User: The target is a DUF2958 domain-containing protein.

Target sequence: MSNFKKSDAVQSLKNLKPFVPAFQLSILAGLIDGEEGQYFIDTVVELDYLIQQMPKTYEQDGKGDQAVAYLHYFMGGMDWYITEKDMEDEQFQAFGLANLGYGAELGYISIEELKANNIEIDLHFTPTMVGNLKK

Starting minibinder sequence: MEPEDVRLINVIPDPEDPRSRLAEYLYRYRLPDGGHLYVLEVYLVRPDGSSRLVGRNGLRVPPR

Predicted starting complex, target first:
Amino acid sequence: MSNFKKSDAVQSLKNLKPFVPAFQLSILAGLIDGEEGQYFIDTVVELDYLIQQMPKTYEQDGKGDQAVAYLHYFMGGMDWYITEKDMEDEQFQAFGLANLGYGAELGYISIEELKANNIEIDLHFTPTMVGNLKK
Amino acid sequence: MEPEDVRLINVIPDPEDPRSRLAEYLYRYRLPDGGHLYVLEVYLVRPDGSSRLVGRNGLRVPPR
């Protein structure tokens, strides 16, 4: 267990704004101050670190099914798996695998649109190869 | 279903009416699988003390 400080989590919540819907940020801010706050402090900081290190658009070009998805957003039976974040700070053109109920397809994904629609980011997703998600 | 916990976690001015407040309440519910559901409720509180629910969103955390 990494045992980060609450001040680290407060900074990480700011860094997460481009990736995490506002309602989740509000809930997480409350949880880091509450009972079992250390678990959520670590969760927030680890997600921030993962995002800082994940590839940007085109950095996994050519890997096909061996490209790694780092983030997972979901709503109902729909899933968005992000392999690369946008080159810009605003996340209009990330890349990944979208399954909207009609089969999984690779393409550009607007994380900004996911956030605007309150589509939840999966706080417990483990980085996974695209080939393992295409079922 | 009864919450395990309810906390007022934030109060901010309403951007559309600075005399009103948005109060954010965080509810914790225990799920049958041992995980938790956290629900954020946002209330618009007017100067006369009346309030209205204006937002509700949940976050499920599975058991560890």

Reply: All structures and outcomes here come from computation, and none is measured in an experiment.

User: What happens in the first step, when binder Gly58 goes to Pro?

Reply: The model finds the variant less likely to bind, so the starting design remains the current lead. Gly58, in the binder's fourth strand, only grazes target Phe23, Ile27 and Glu120, and with proline there is no reliable prediction of how the binder sits. Proline restricts the backbone and lacks the amide hydrogen used in strand pairing, so it may distort this strand.

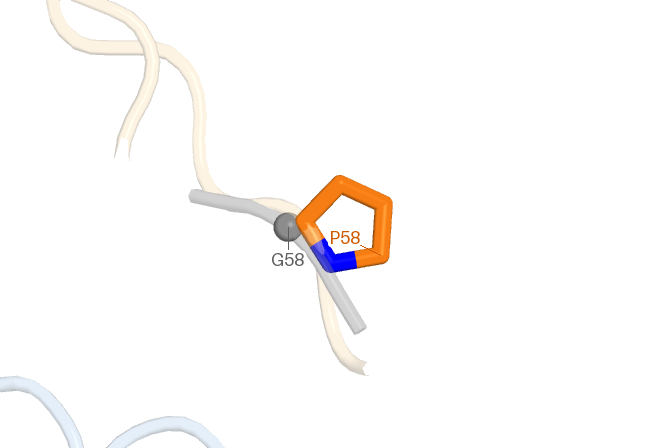
Gly58 to Pro is overlaid on the earlier design's pose, with old in gray, new in orange and blue reserved for target residues, none of which is close enough to draw. The close-ups each come from a single predicted structure, whose polar contacts are dashed; the text goes by what most predictions agree on, which may be fewer bonds.

User: What about Val61 to Ile, further along that strand?

Reply: This design is more likely to bind, by the model, and becomes the current lead. Both valine and isoleucine rest against target Phe40. Isoleucine keeps the branched shape that suits a strand and adds a carbon, which probably fills the space beside the aromatic ring better.

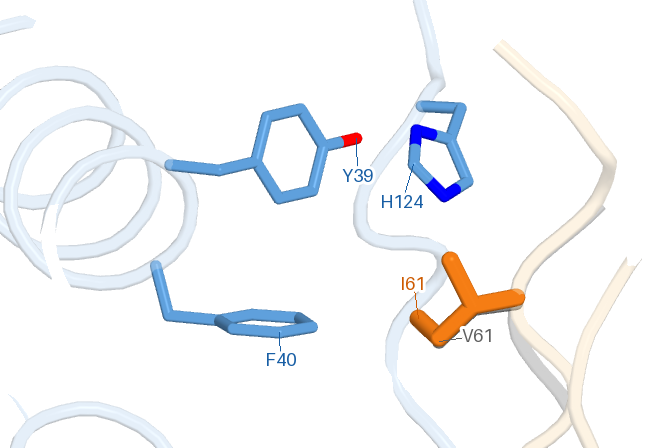
Val61 to Ile is shown with target Tyr39, Phe40 and His124.

User: How does Arg64 to Trp fare, at the end of the binder's tail?

Reply: The predicted chance of binding rises, and Trp64 joins Ile61 in the current lead. Arginine forms a salt bridge with target Glu36 and leans on Tyr39. Tryptophan gives up the charge pairing but lies against target Glu36, Tyr39 and Phe40. Covering this partly aromatic patch with a broad ring seems to be worth more than the salt bridge.

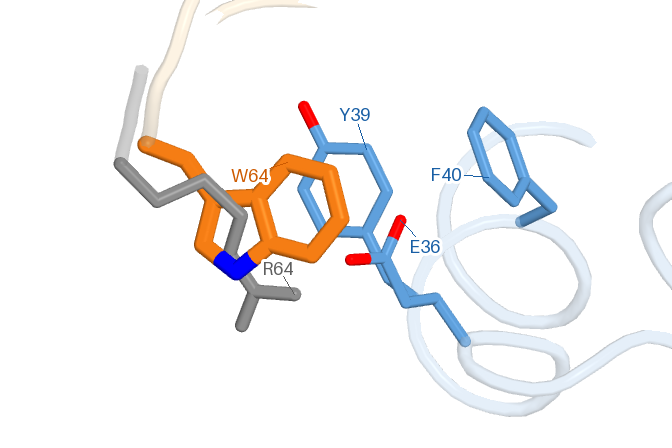
Arg64 to Trp is shown with target Glu36, Tyr39 and Phe40.

User: And Pro3 to Phe, at the start of the binder's first strand?

Reply: Binding becomes more likely in the model, so Phe3 is carried forward too. Neither residue makes steady contact with the target, so the contacts don't explain the gain. An effect on the binder's own structure is possible.

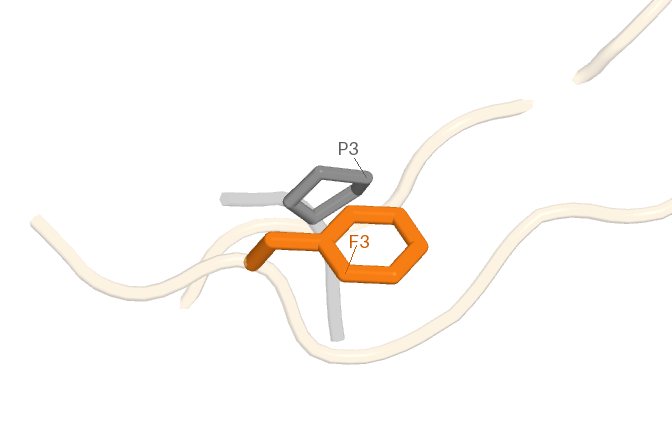
Pro3 to Phe is shown with no target residue near enough to draw.

User: What does Asn57 to Leu do in the binder's fourth strand?

Reply: It makes the design far less likely to bind, by the model, and is dropped. Asparagine sits against target Phe23, whereas the leucine variant has no dependable pose. A hydrophobic side chain might seem a natural partner for phenylalanine, but similar size without the polar amide is apparently not enough here.

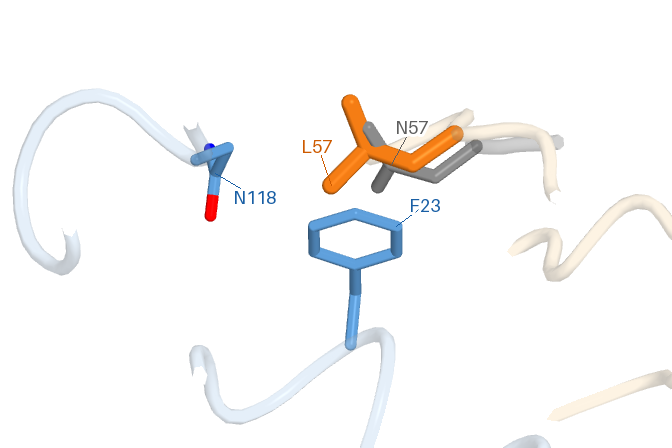
Asn57 to Leu is shown with target Phe23 and Asn118.

User: What about Asn57 to Asp?

Reply: The model rates this far less likely to bind as well, and Asn57 stays. Aspartate keeps the contact with target Phe23 and adds a hydrogen bond to target Asn118, while binder Leu40 loses touch with target Ser26. A new hydrogen bond clearly does not guarantee a better prediction. Taken with the leucine result, this suggests that the site needs asparagine's neutral amide, which can both donate and accept hydrogen bonds.

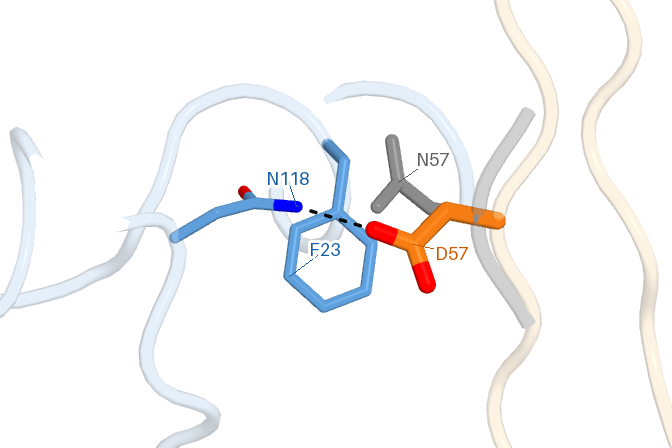
Asn57 to Asp is shown with target Phe23 and Asn118.

User: How does Leu40 to Ser turn out, in the binder's third strand?

Reply: Predicted binding is far less likely, so the current lead keeps Leu40. Leucine nestles against Phe23, Ser26 and Ile27 on a target helix, and with serine the model cannot place the binder with confidence. A small polar side chain would probably leave this largely hydrophobic surface uncovered.

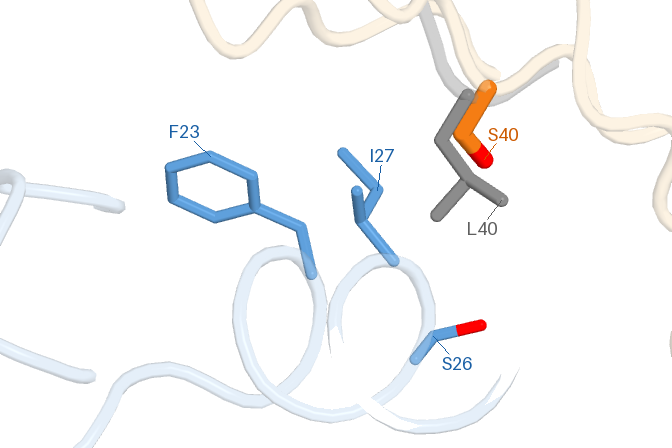
Leu40 to Ser is shown with target Phe23, Ser26 and Ile27.

User: And Tyr38 to Leu, in the same strand?

Reply: By the model, that variant is far less likely to bind, and it is set aside. Tyrosine lies against target Leu31, while leucine yields no trustworthy arrangement of the complex. Hydrophobic character alone seems insufficient, and the reach and flat face of the ring may be what matters.

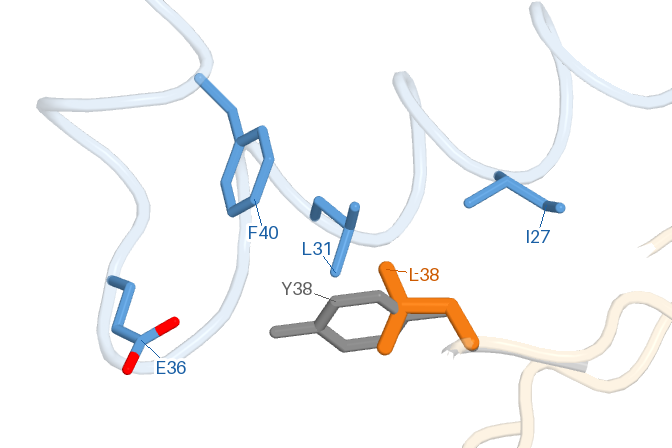
Tyr38 to Leu is overlaid on the earlier design's pose, with target Ile27, Leu31, Glu36 and Phe40.

User: What happens if binder Trp64 goes back to Arg?

Reply: The design becomes less likely to bind in the model, so Trp64 is kept. Arginine restores the salt bridge with target Glu36 and still touches Tyr39, but it loses tryptophan's contact with Phe40. The preference for the large ring therefore holds with Phe3 in the binder too.

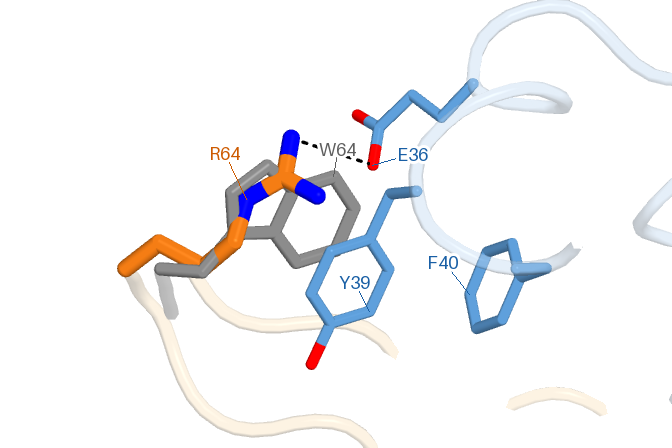
Trp64 to Arg is shown with target Glu36, Tyr39 and Phe40.

User: What does Arg7 to Gln do in the binder's first strand?

Reply: It lowers the predicted likelihood of binding, and the current lead is unchanged. Arginine donates a hydrogen bond to the backbone of target Gly30, whereas glutamine has no lasting contact. Binder Leu26 also loses its contact with target Gly30, and binder Arg28 its salt bridge with target Glu35. Glutamine can donate hydrogen bonds, but it may be too short to anchor this edge of the interface.

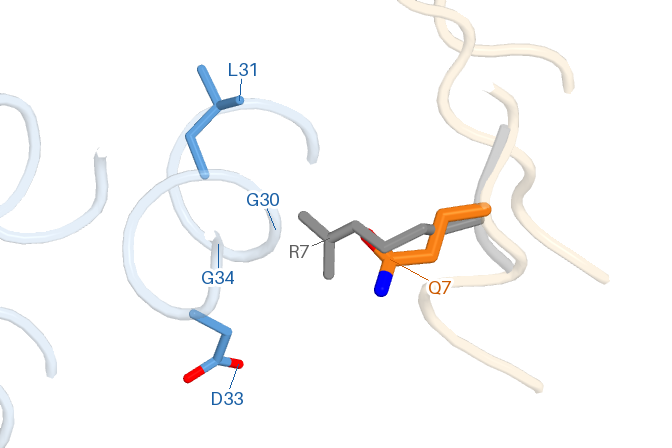
Arg7 to Gln is shown with target Gly30, Leu31, Asp33 and Gly34.

User: How about binder Tyr38 to Arg?

Reply: The model judges it far less likely to bind, so Tyr38 stays. Where tyrosine meets target Leu31, arginine leaves the pose uncertain, as leucine does. Arginine has ample length but brings a charge to a hydrophobic neighbor. Both results are consistent with a need for an aromatic ring.

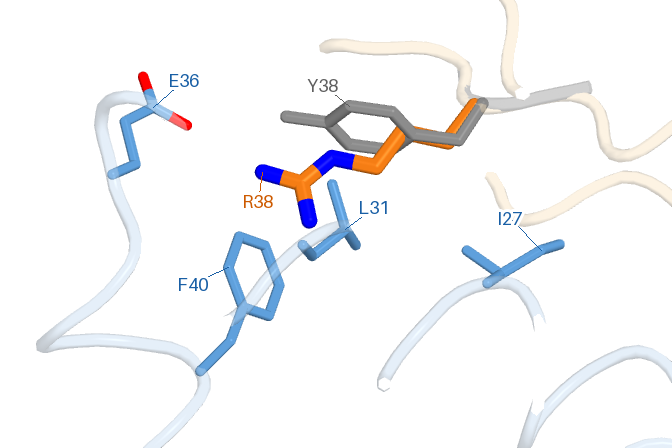
Tyr38 to Arg is overlaid on the earlier design's pose, with target Ile27, Leu31, Glu36 and Phe40.

User: What comes of Glu4 to Leu, in the binder's first strand?

Reply: This variant is more likely to bind, by the model, and takes over as the current lead. Neither side chain touches the target consistently, but new contacts appear elsewhere. Binder Arg28 gains a salt bridge with target Glu36, binder His36 forms a hydrogen bond to that same glutamate, and binder Tyr38 meets target Ile27. The effect looks indirect, perhaps because removing a negative charge helps the binder settle beside the target's acidic loop.

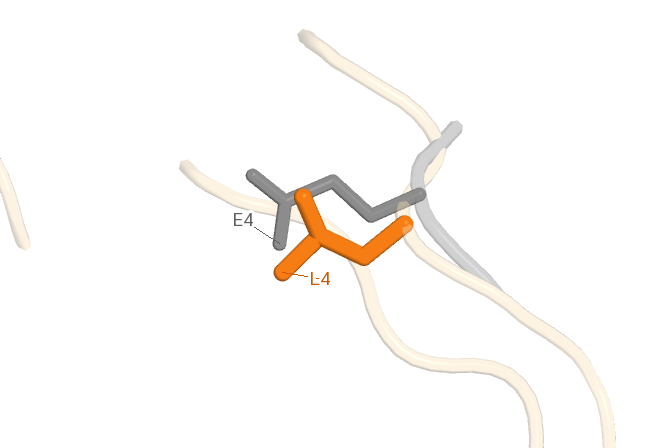
Glu4 to Leu is shown with no target residue within drawing range.

User: And His36 to Lys, in the binder's third strand?

Reply: The design is about as likely to bind as before in the model, so His36 is retained. Lysine replaces histidine's hydrogen bond to target Glu36 with a salt bridge, and binder Arg28 gains side-chain packing against target Glu35. However, binder Asp5 comes close to the like-charged Glu35, and binder Leu59 loses contact with target Gln24. These gains and losses may cancel.

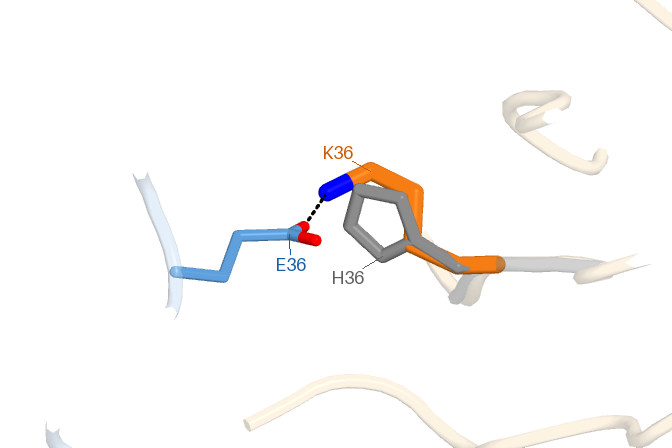
His36 to Lys is shown with target Glu36.

User: What about binder Arg7 to Phe?

Reply: Binding is predicted to be far less likely, and the substitution is discarded. Phenylalanine cannot supply arginine's hydrogen bond to the backbone of target Gly30 and finds no stable contact of its own. Binder Arg28 also loses its salt bridge with target Glu35, and binder His36 its hydrogen bond to target Glu36. As with glutamine, replacing the long, positive donor appears to loosen the neighboring polar contacts.

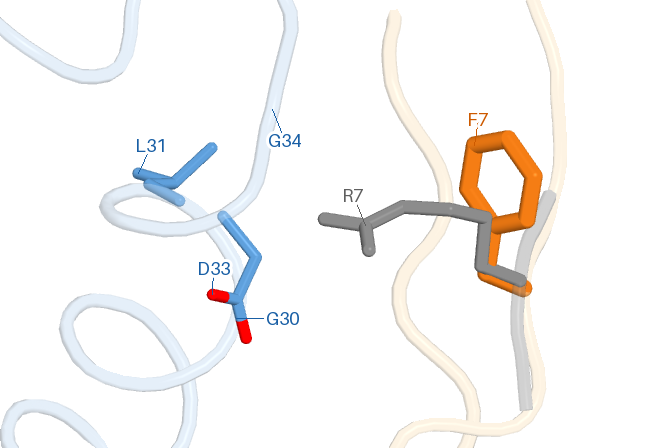
Arg7 to Phe is shown with target Gly30, Leu31, Asp33 and Gly34.

User: How does Gly55 to Asp fare in the binder's fourth strand?

Reply: The modelled chance of binding is essentially unchanged, and the current lead keeps Gly55. Neither residue engages the target steadily, which may be why an added side chain and charge are tolerated here.

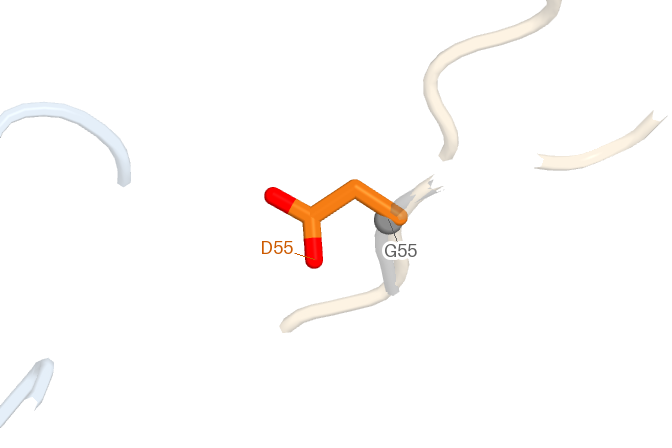
Gly55 to Asp is shown with no target residue close enough to appear.

User: And binder Leu40 to Met?

Reply: By the model, this design is far less likely to bind, so Leu40 remains. Methionine keeps leucine's contacts with target Ser26 and Ile27 but misses Phe23. Binder Leu26 and Tyr38 both lose target Ile27, binder Leu59 loses target Gln24, and binder Asp5 approaches the like-charged target Glu35. Since serine also fares poorly, the site seems to need leucine's branched shape as well as its hydrophobic bulk.

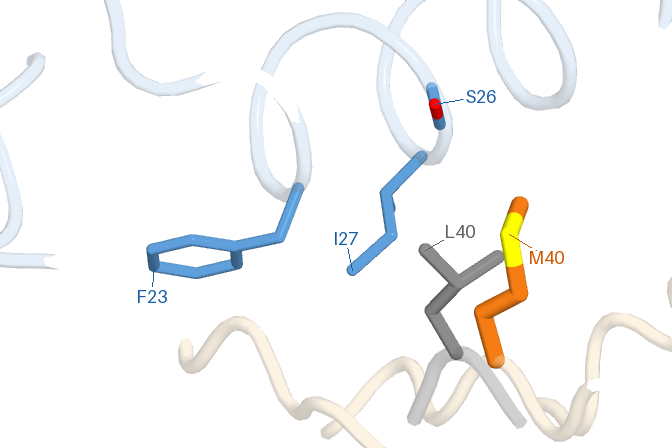
Leu40 to Met is shown with target Phe23, Ser26 and Ile27.

User: Which design comes out best overall?

Reply: It is the one carrying Pro3 to Phe, Glu4 to Leu, Val61 to Ile and Arg64 to Trp. The model finds it far more likely to bind than the starting design and is confident about its interface.

Final sequence: MEFLDVRLINVIPDPEDPRSRLAEYLYRYRLPDGGHLYVLEVYLVRPDGSSRLVGRNGLRIPPW

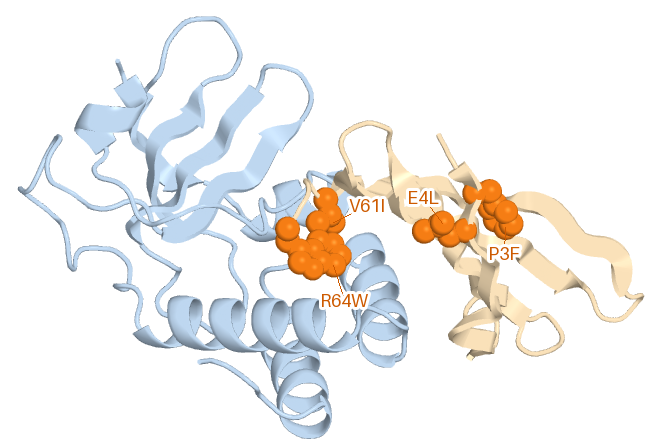
The whole final complex is shown with the target in pale blue, the binder in pale orange and the side chains that differ from the start as orange spheres.

User: What does this target want from a binder?

Reply: The predictions favor a closely fitted, mostly hydrophobic face over the target helix bearing Phe23, Ile27, Gly30 and Leu31. That means a branched leucine at binder position 40, an aromatic tyrosine at 38 and a neutral asparagine at 57. Binder Ile9, Leu26, Leu59 and Pro62 add packing, though no step varies them. Around target Tyr39 and Phe40, the model prefers more nonpolar surface, supplied by binder Ile61 and Trp64.

At the polar edge, it favors binder Arg7 reaching the backbone of target Gly30. Binder Arg28 pairs with target Glu35 and Glu36, and either histidine or lysine at binder position 36 can partner that Glu36. Away from the contacts, Phe3 and Leu4 in the binder help for less certain reasons.

The predictions argue against proline at binder position 58, replacing Arg7 with glutamine or phenylalanine, and giving up the ring at 38 or 64. They also warn against seemingly mild swaps, such as Leu40 to Met or Asn57 to Asp, where the exact side chain appears to matter.